The target was a DUF6633 family protein from Parabacteroides, possibly a single domain of it.

Target sequence: MERSFKGNAPSLALLGETYPDEQVNTWIIAQLMDLYKFAGVKEKPTFQQVLELSVMIRVEYYYLKASELLLFFFKLKTGEYGTFYGVVDPMVIMSALIEFKAYRKRQLEKYDREEQERQREKRYEKQDKNSVPFPDHLEFLKKIMESESS

Starting minibinder sequence: MSELEKIFEKYEEEFMEELERILEENKTNKELAKELEKEAKDVFDGLKELIEMIAEDYGLNEEEKLKLARKLMRGFMAIELDVILFIIKEDKEQ

Here is the predicted structure of the unmutated complex.
Amino acid sequence: MERSFKGNAPSLALLGETYPDEQVNTWIIAQLMDLYKFAGVKEKPTFQQVLELSVMIRVEYYYLKASELLLFFFKLKTGEYGTFYGVVDPMVIMSALIEFKAYRKRQLEKYDREEQERQREKRYEKQDKNSVPFPDHLEFLKKIMESESS
Amino acid sequence: MSELEKIFEKYEEEFMEELERILEENKTNKELAKELEKEAKDVFDGLKELIEMIAEDYGLNEEEKLKLARKLMRGFMAIELDVILFIIKEDKEQ
């Protein structure tokens, strides 16, 4: 789960720098076609429709890692973003991507917080050697300086 | 069996053999390997559907269908295996 967000798998944008755009779109469309088959849609999309959707995903979510997009489709098929009723249209998929983006943000913030806690544990060990209480105004200034650098 | 289906079977076998080889060479976690094999097979089936869709939408003859299938399957395999390799190596480094 966390691997999908913190790994070094290429983003959709980076894939587009390595492979022709048509191959990246084909890769995305193959996953859309699997989704349509899974959902048992009665009215099949046209190639133009799936191509347009694949381009929307690639352009709007260019920053997603390929592994993150795979995770999204898995969560979509397991019902985490709603139930299919024999129809999967672009709005359903794009709405689910909005929810996935929010989930992704929470996971990235969780990962960053855990990394900061590991670094604080190292600093805490050093601070024990210099046992000095922090005044409130110094802690306040520290927070301001850290917020400017993020 | 149609010539298109023969091409599908040929490339699917080649794809899955290459995937299994990569998973074994990297001593991939068994649970992860099963997940990746299932994902890869499901999406490969989606690619078959895409090829049939394009063939129908543009009225491709048999030779055109086979040419399309070869091109799209080779391109798909390159990207999918590359992505899977990154996932496997990231898992092993943890």

All structures were modeled, and every effect on binding is an estimate that has not been tested by experiment.

The first candidate carried the binder mutations G46V, L50I and V83F, and gave a large predicted loss against the starting design, which remained the reference. G46 had only grazed the target's A30, M33 and D34, whereas valine pressed against A30. I50 kept the target's I29 but exchanged F47 for A30, and F83 left W27 for L70 while keeping A66. The binder shifted on the target. Added bulk at positions 46 and 83 may have displaced its helices, though no mutation could be blamed individually.

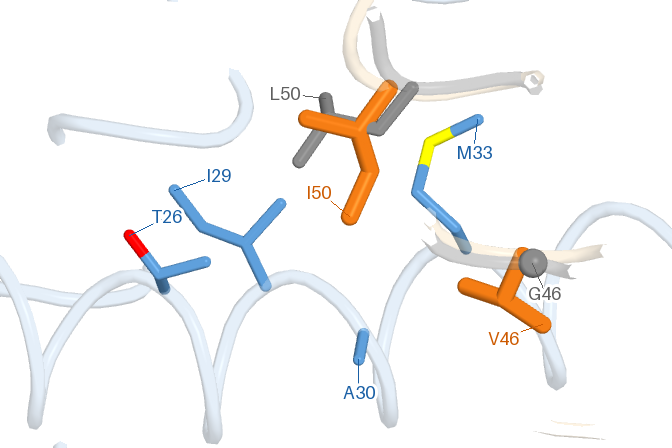
L50I and G46V near target T26, I29, A30 and M33, with the old binder overlaid on the new pose, old side chains gray, new ones orange and target residues blue. Throughout, dashed lines are the polar contacts of just the one model drawn; the discussion ignores those that don't recur across predictions.

E80L, F86Y and Q94E together also produced a large predicted loss. Leucine could not make the hydrogen bond from E80 to the target's W27 and scarcely reached that ring. Y86 added the target's N8 to the A9 and P10 contacts of phenylalanine, while E94 lost hold of the target's R3. The binder again moved, and the cause could not be separated among these changes.

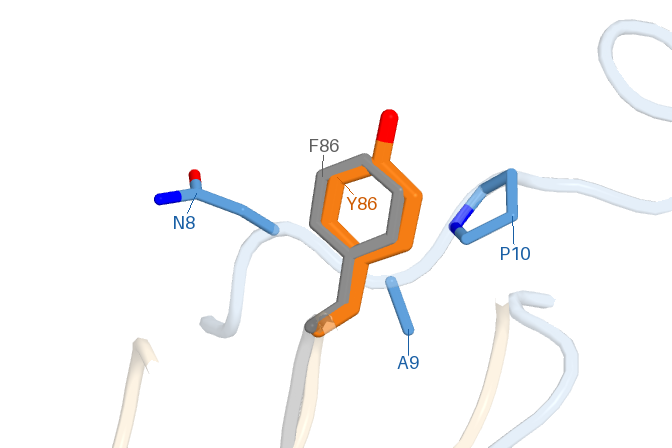
F86Y beside target N8, A9 and P10, with the old binder overlaid on the new pose.

A predicted gain came with E49D, M53L and A78E. The shorter D49 stayed against the target's M33 and formed a salt bridge with K37. L53 retained the target's hydrophobic M33 and F47 but gave up P45 and T46. Where A78 had hardly met the target's Y19, glutamate hydrogen-bonded to Q23, as did the backbone of the binder's G75. New polar pairings around a preserved hydrophobic contact plausibly helped, and this candidate became the reference.

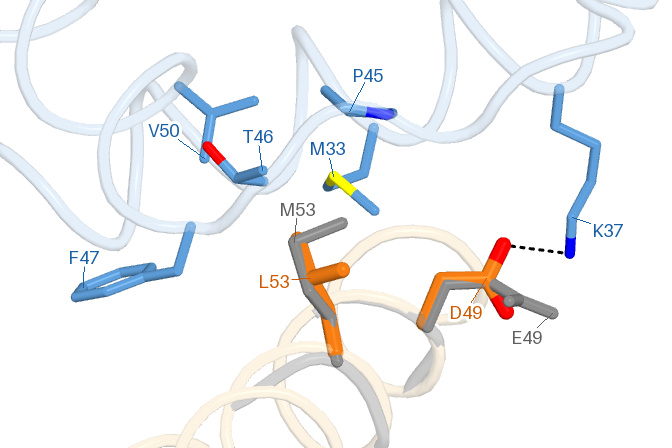
M53L and E49D near target M33, K37, P45, T46 and F47, with the old binder overlaid on the new pose.

Combining E39L, D49M and E90R led to a predicted loss. L39 lay against the target's L70 and R90 against its G7, as the glutamates had. M49 touched the target's M33 and K37 but could form no salt bridge, and the binder's D45 paired with K37 instead. The binder's Q94 also left the target's R3. A positive charge at position 90, near that arginine, may have been unfavorable, but it was not tested alone.

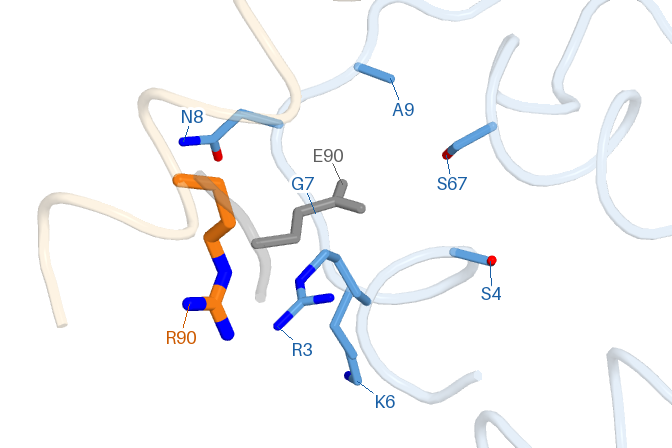
E90R near target R3, K6, G7 and N8.

For L50P, G75S and E90D, the result was a large predicted loss. P50 kept the target's I29 but traded F47 for M33, and the binder lost both the Y58 contact with F47 and the D49 salt bridge to K37. S75 added contact with the target's Q23, and D90 hydrogen-bonded to its N8. Proline lacks the amide hydrogen that a helix needs, so distortion of the binder's second helix was a likely contributor.

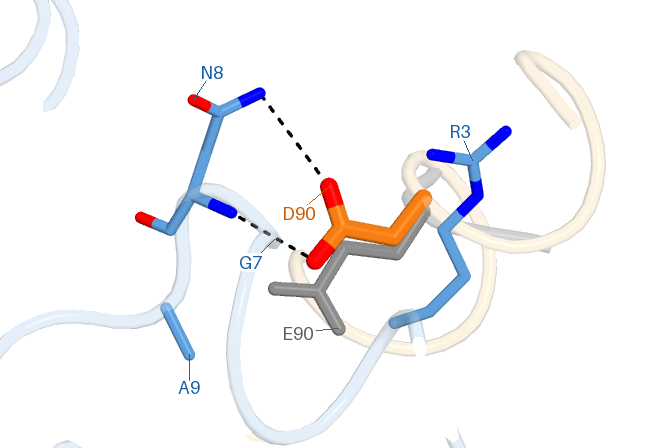
E90D near target R3, G7, N8 and A9, with the old binder overlaid on the new pose.

V43A and F86G yielded a predicted gain. V43 had rested on the target's A30 and Q31, which alanine only brushed. Glycine gave up the phenyl ring's contacts with the target's A9 and P10 and made a backbone-to-backbone hydrogen bond with N8. The binder's L32 and E90 now met the target's R3, while Q94 left it. Smaller side chains may have let the binder settle closer to the target's N-terminal segment. Both mutations were carried into the new reference.

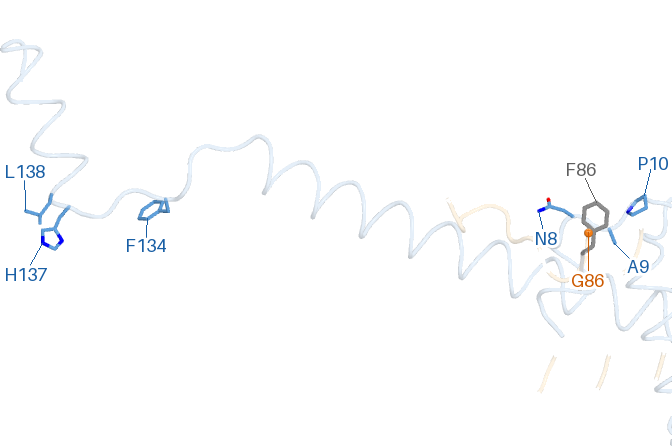
F86G beside target N8, A9 and P10.

E78L with E90Y left predicted binding about the same. L78 exchanged the hydrogen bond to the target's Q23 for contact with Y19, and the binder's G75 also released Q23. Y90 gave up the salt bridge that E90 now made with the target's R3, but lay along R3, K6 and G7 and hydrogen-bonded to E2. The new contacts may have offset the lost ones, and the reference was kept.

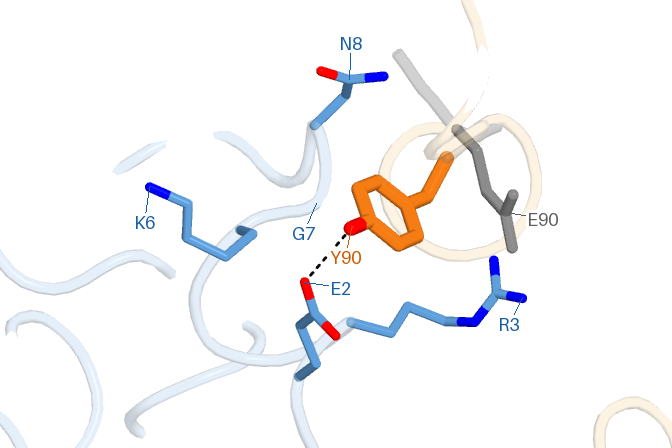
E90Y among target E2, R3, K6 and G7.

L32M and E39Q likewise made no clear predicted difference. Methionine met the target's R3 as leucine had. Q39 remained against the target's L70 and added a hydrogen bond to Q31, while the backbone of the binder's I88 bonded to R3. These additions brought no evident benefit, perhaps because hydrogen bonds at an exposed rim compete with water.

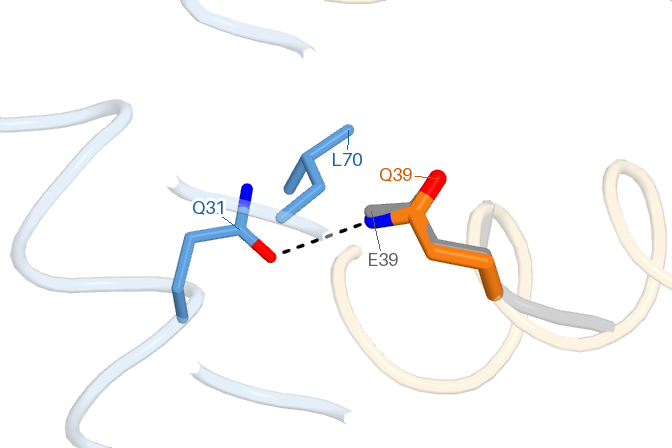
E39Q with target Q31 and L70.

The pair I79V and D82H was neutral in the prediction. I79 had nestled among the target's L15, Y19, Q23, V24 and W27, and the shorter valine lost only V24. H82 preserved the aspartate's hydrogen bond to the target's Y19 and laid its ring against Y19 and P10. Either both changes were tolerated or one compensated for the other.

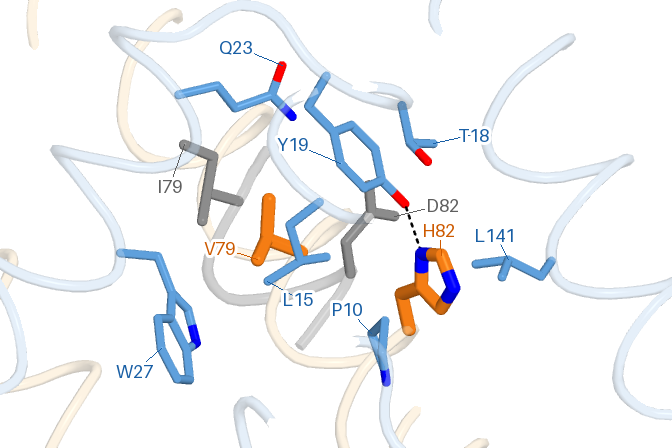
I79V and D82H near target P10, L15, Y19, Q23 and W27.

Neither a predicted gain nor a loss followed L47W and E90D. Despite its size, W47 only skimmed the target's T26 and A30, like leucine before it. D90 kept the salt bridge to the target's R3, so E90D alone seemed an unlikely cause of the earlier loss. The binder's G75 and E78 lost their hydrogen bonds to the target's Q23, which suggested that these were dispensable.

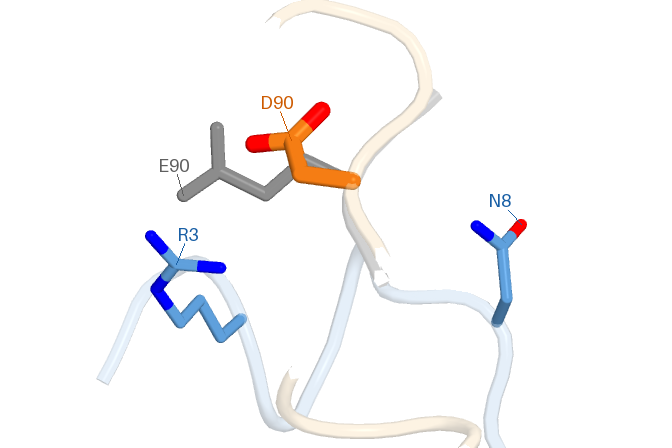
E90D with target R3 and N8.

With K30P, D42N and L50F, predicted binding was essentially unchanged. Binder position 30 had no lasting target contact before or after. D42 had formed a salt bridge with the target's K77 while lying close to the like-charged D34, and asparagine removed both attraction and repulsion. F50 kept the target's I29 and F47 and extended to T26 and V50. Unlike isoleucine and proline at this position, it preserved the F47 contact, which may explain why it was tolerated.

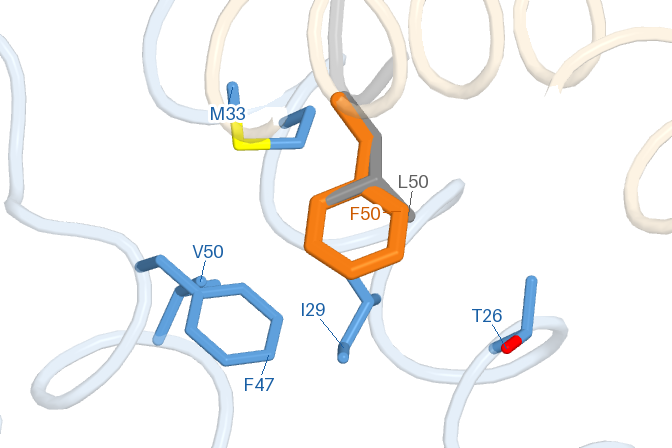
L50F among target T26, I29, M33, F47 and V50.

E80D and K89R had little predicted effect. The shorter aspartate still hydrogen-bonded to the target's W27 and also rested against it. Position 89 bonded to the target's N8 through its backbone, which arginine supplied as well as lysine.

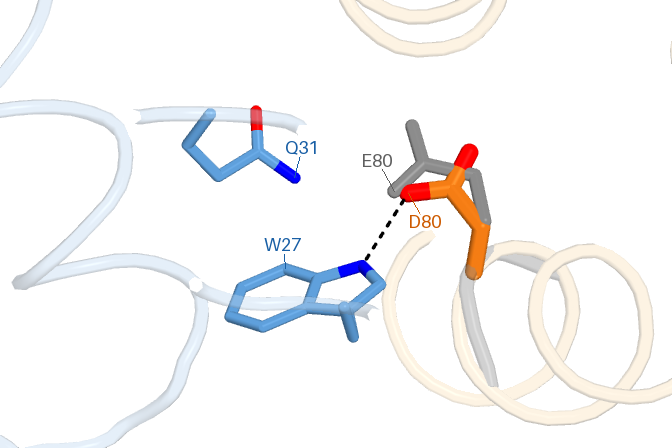
E80D near target W27 and Q31.

The candidate with D49N and G75K came out level with the reference in predicted binding. N49 stayed against the target's M33 without the K37 salt bridge, so losing that bridge probably did not by itself explain the result with D49M. K75 kept the backbone hydrogen bond to the target's Q23 and added side-chain contact, showing that this glycine could give way to a long residue.

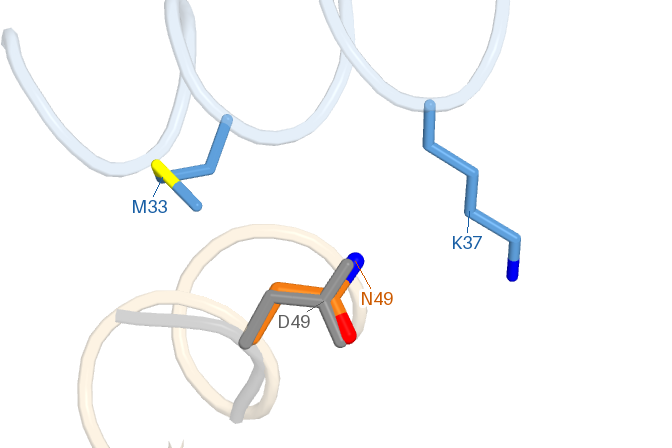
D49N with target M33 and K37.

L53W, V83L and I87Y brought a large predicted loss. Beyond the target's M33 and F47, W53 reached P45, T46 and V50. L83 added the target's S67 and L70 to W27 and A66, and Y87 spread from S67 onto R3 and S4. Meanwhile, the binder's D49 left the target's M33, E56 lost its salt bridge to K44, and D57 lost its hydrogen bond to the F47 backbone. The larger side chains may have propped the surfaces apart. As with V83F, enlarging position 83 accompanied a loss, though never in isolation.

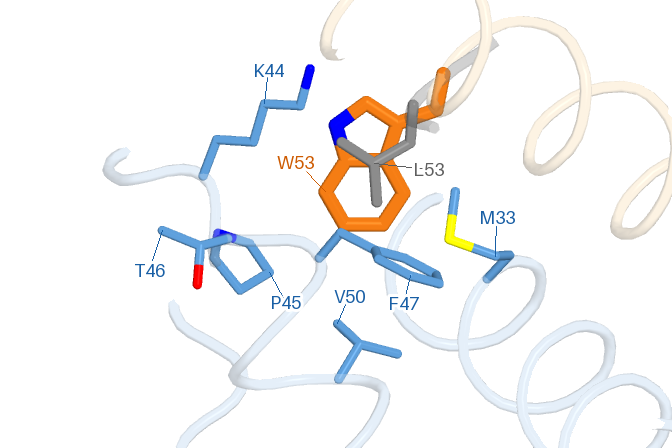
L53W near target M33, K44, P45, T46, F47 and V50.

Predicted binding held steady with I54V, E56T and E80A. V54 still met the target's F47, but T56 lost the salt bridge to K44 and A80 the hydrogen bond to W27. Neither polar link appeared essential, which made the missing W27 bond a weak explanation for the loss in the E80L candidate.

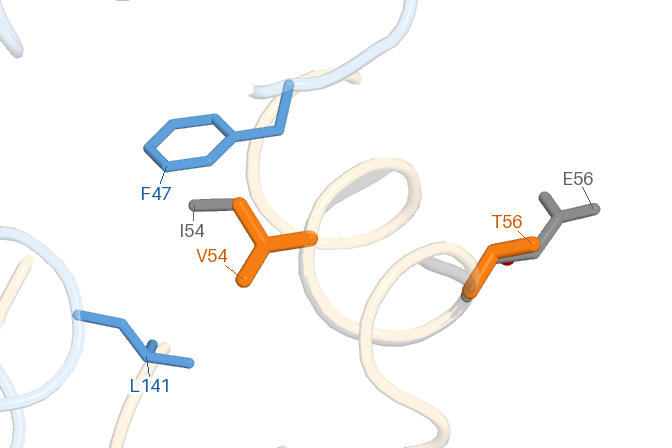
I54V and E56T with target F47 and L141, the old binder overlaid on the new pose.

G46L and G75S resulted in a large predicted loss. L46 pushed against the target's M33 and D34, which glycine had only approached. S75 touched the target's Q23 without the backbone hydrogen bond, and the binder's L32 and E39 lost the target's R3 and L70, respectively. Since position 75 had accepted lysine, crowding at position 46 was the likelier cause, in keeping with G46V. Serine could not be cleared, however, as both candidates containing it had fared poorly.

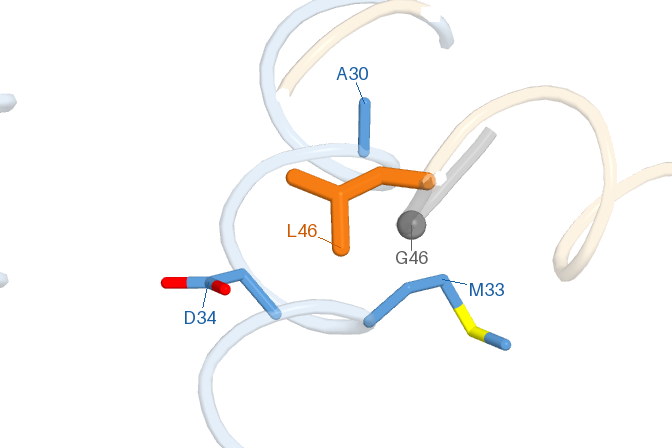
G46L beside target A30, M33 and D34.

The best design overall carried V43A, E49D, M53L, A78E and F86G. It showed a predicted gain over the start, with a confidently modeled interface.

Final sequence: MSELEKIFEKYEEEFMEELERILEENKTNKELAKELEKEAKDAFDGLKDLIELIAEDYGLNEEEKLKLARKLMRGFMEIELDVILGIIKEDKEQ

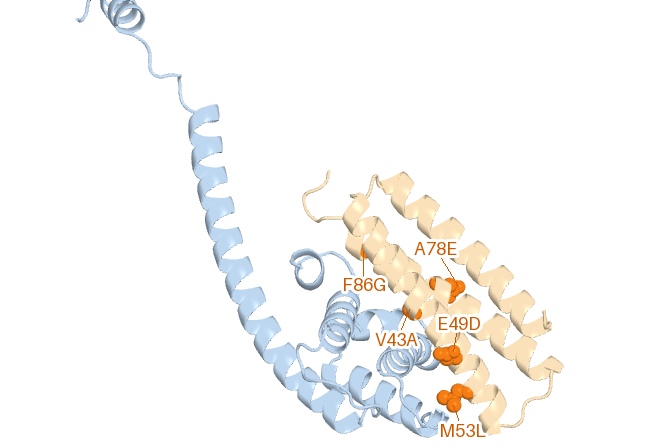
The whole final complex, with the target pale blue, the binder pale orange and side chains that differ from the start as orange spheres.

The predictions favored a binder whose second and third helices fitted closely against the target's hydrophobic surface. Binder L50, L53, I54 and Y58 covered the target's I29, M33 and F47, while F76, I79 and V83 surrounded its W27. These positions suited nonpolar or aromatic side chains, with room for phenylalanine at 50 and valine at 54 and 79. Small residues were favored at 43, 46 and 86, the last allowing a backbone hydrogen bond to the target's N8.

Around this core, binder D49, E56 and E90 paired with the target's K37, K44 and R3, and E78, E80 and D82 hydrogen-bonded to its Q23, W27 and Y19. Each could be replaced in some candidate without a predicted loss, although adding further polar contacts did not reliably help. The changes to avoid, all inferred from combined mutations, were any side chain as large as valine at binder position 46, extra bulk at 83 or at 53 and 87 alongside it, proline at 50, and possibly serine at 75 or a positive charge at 90.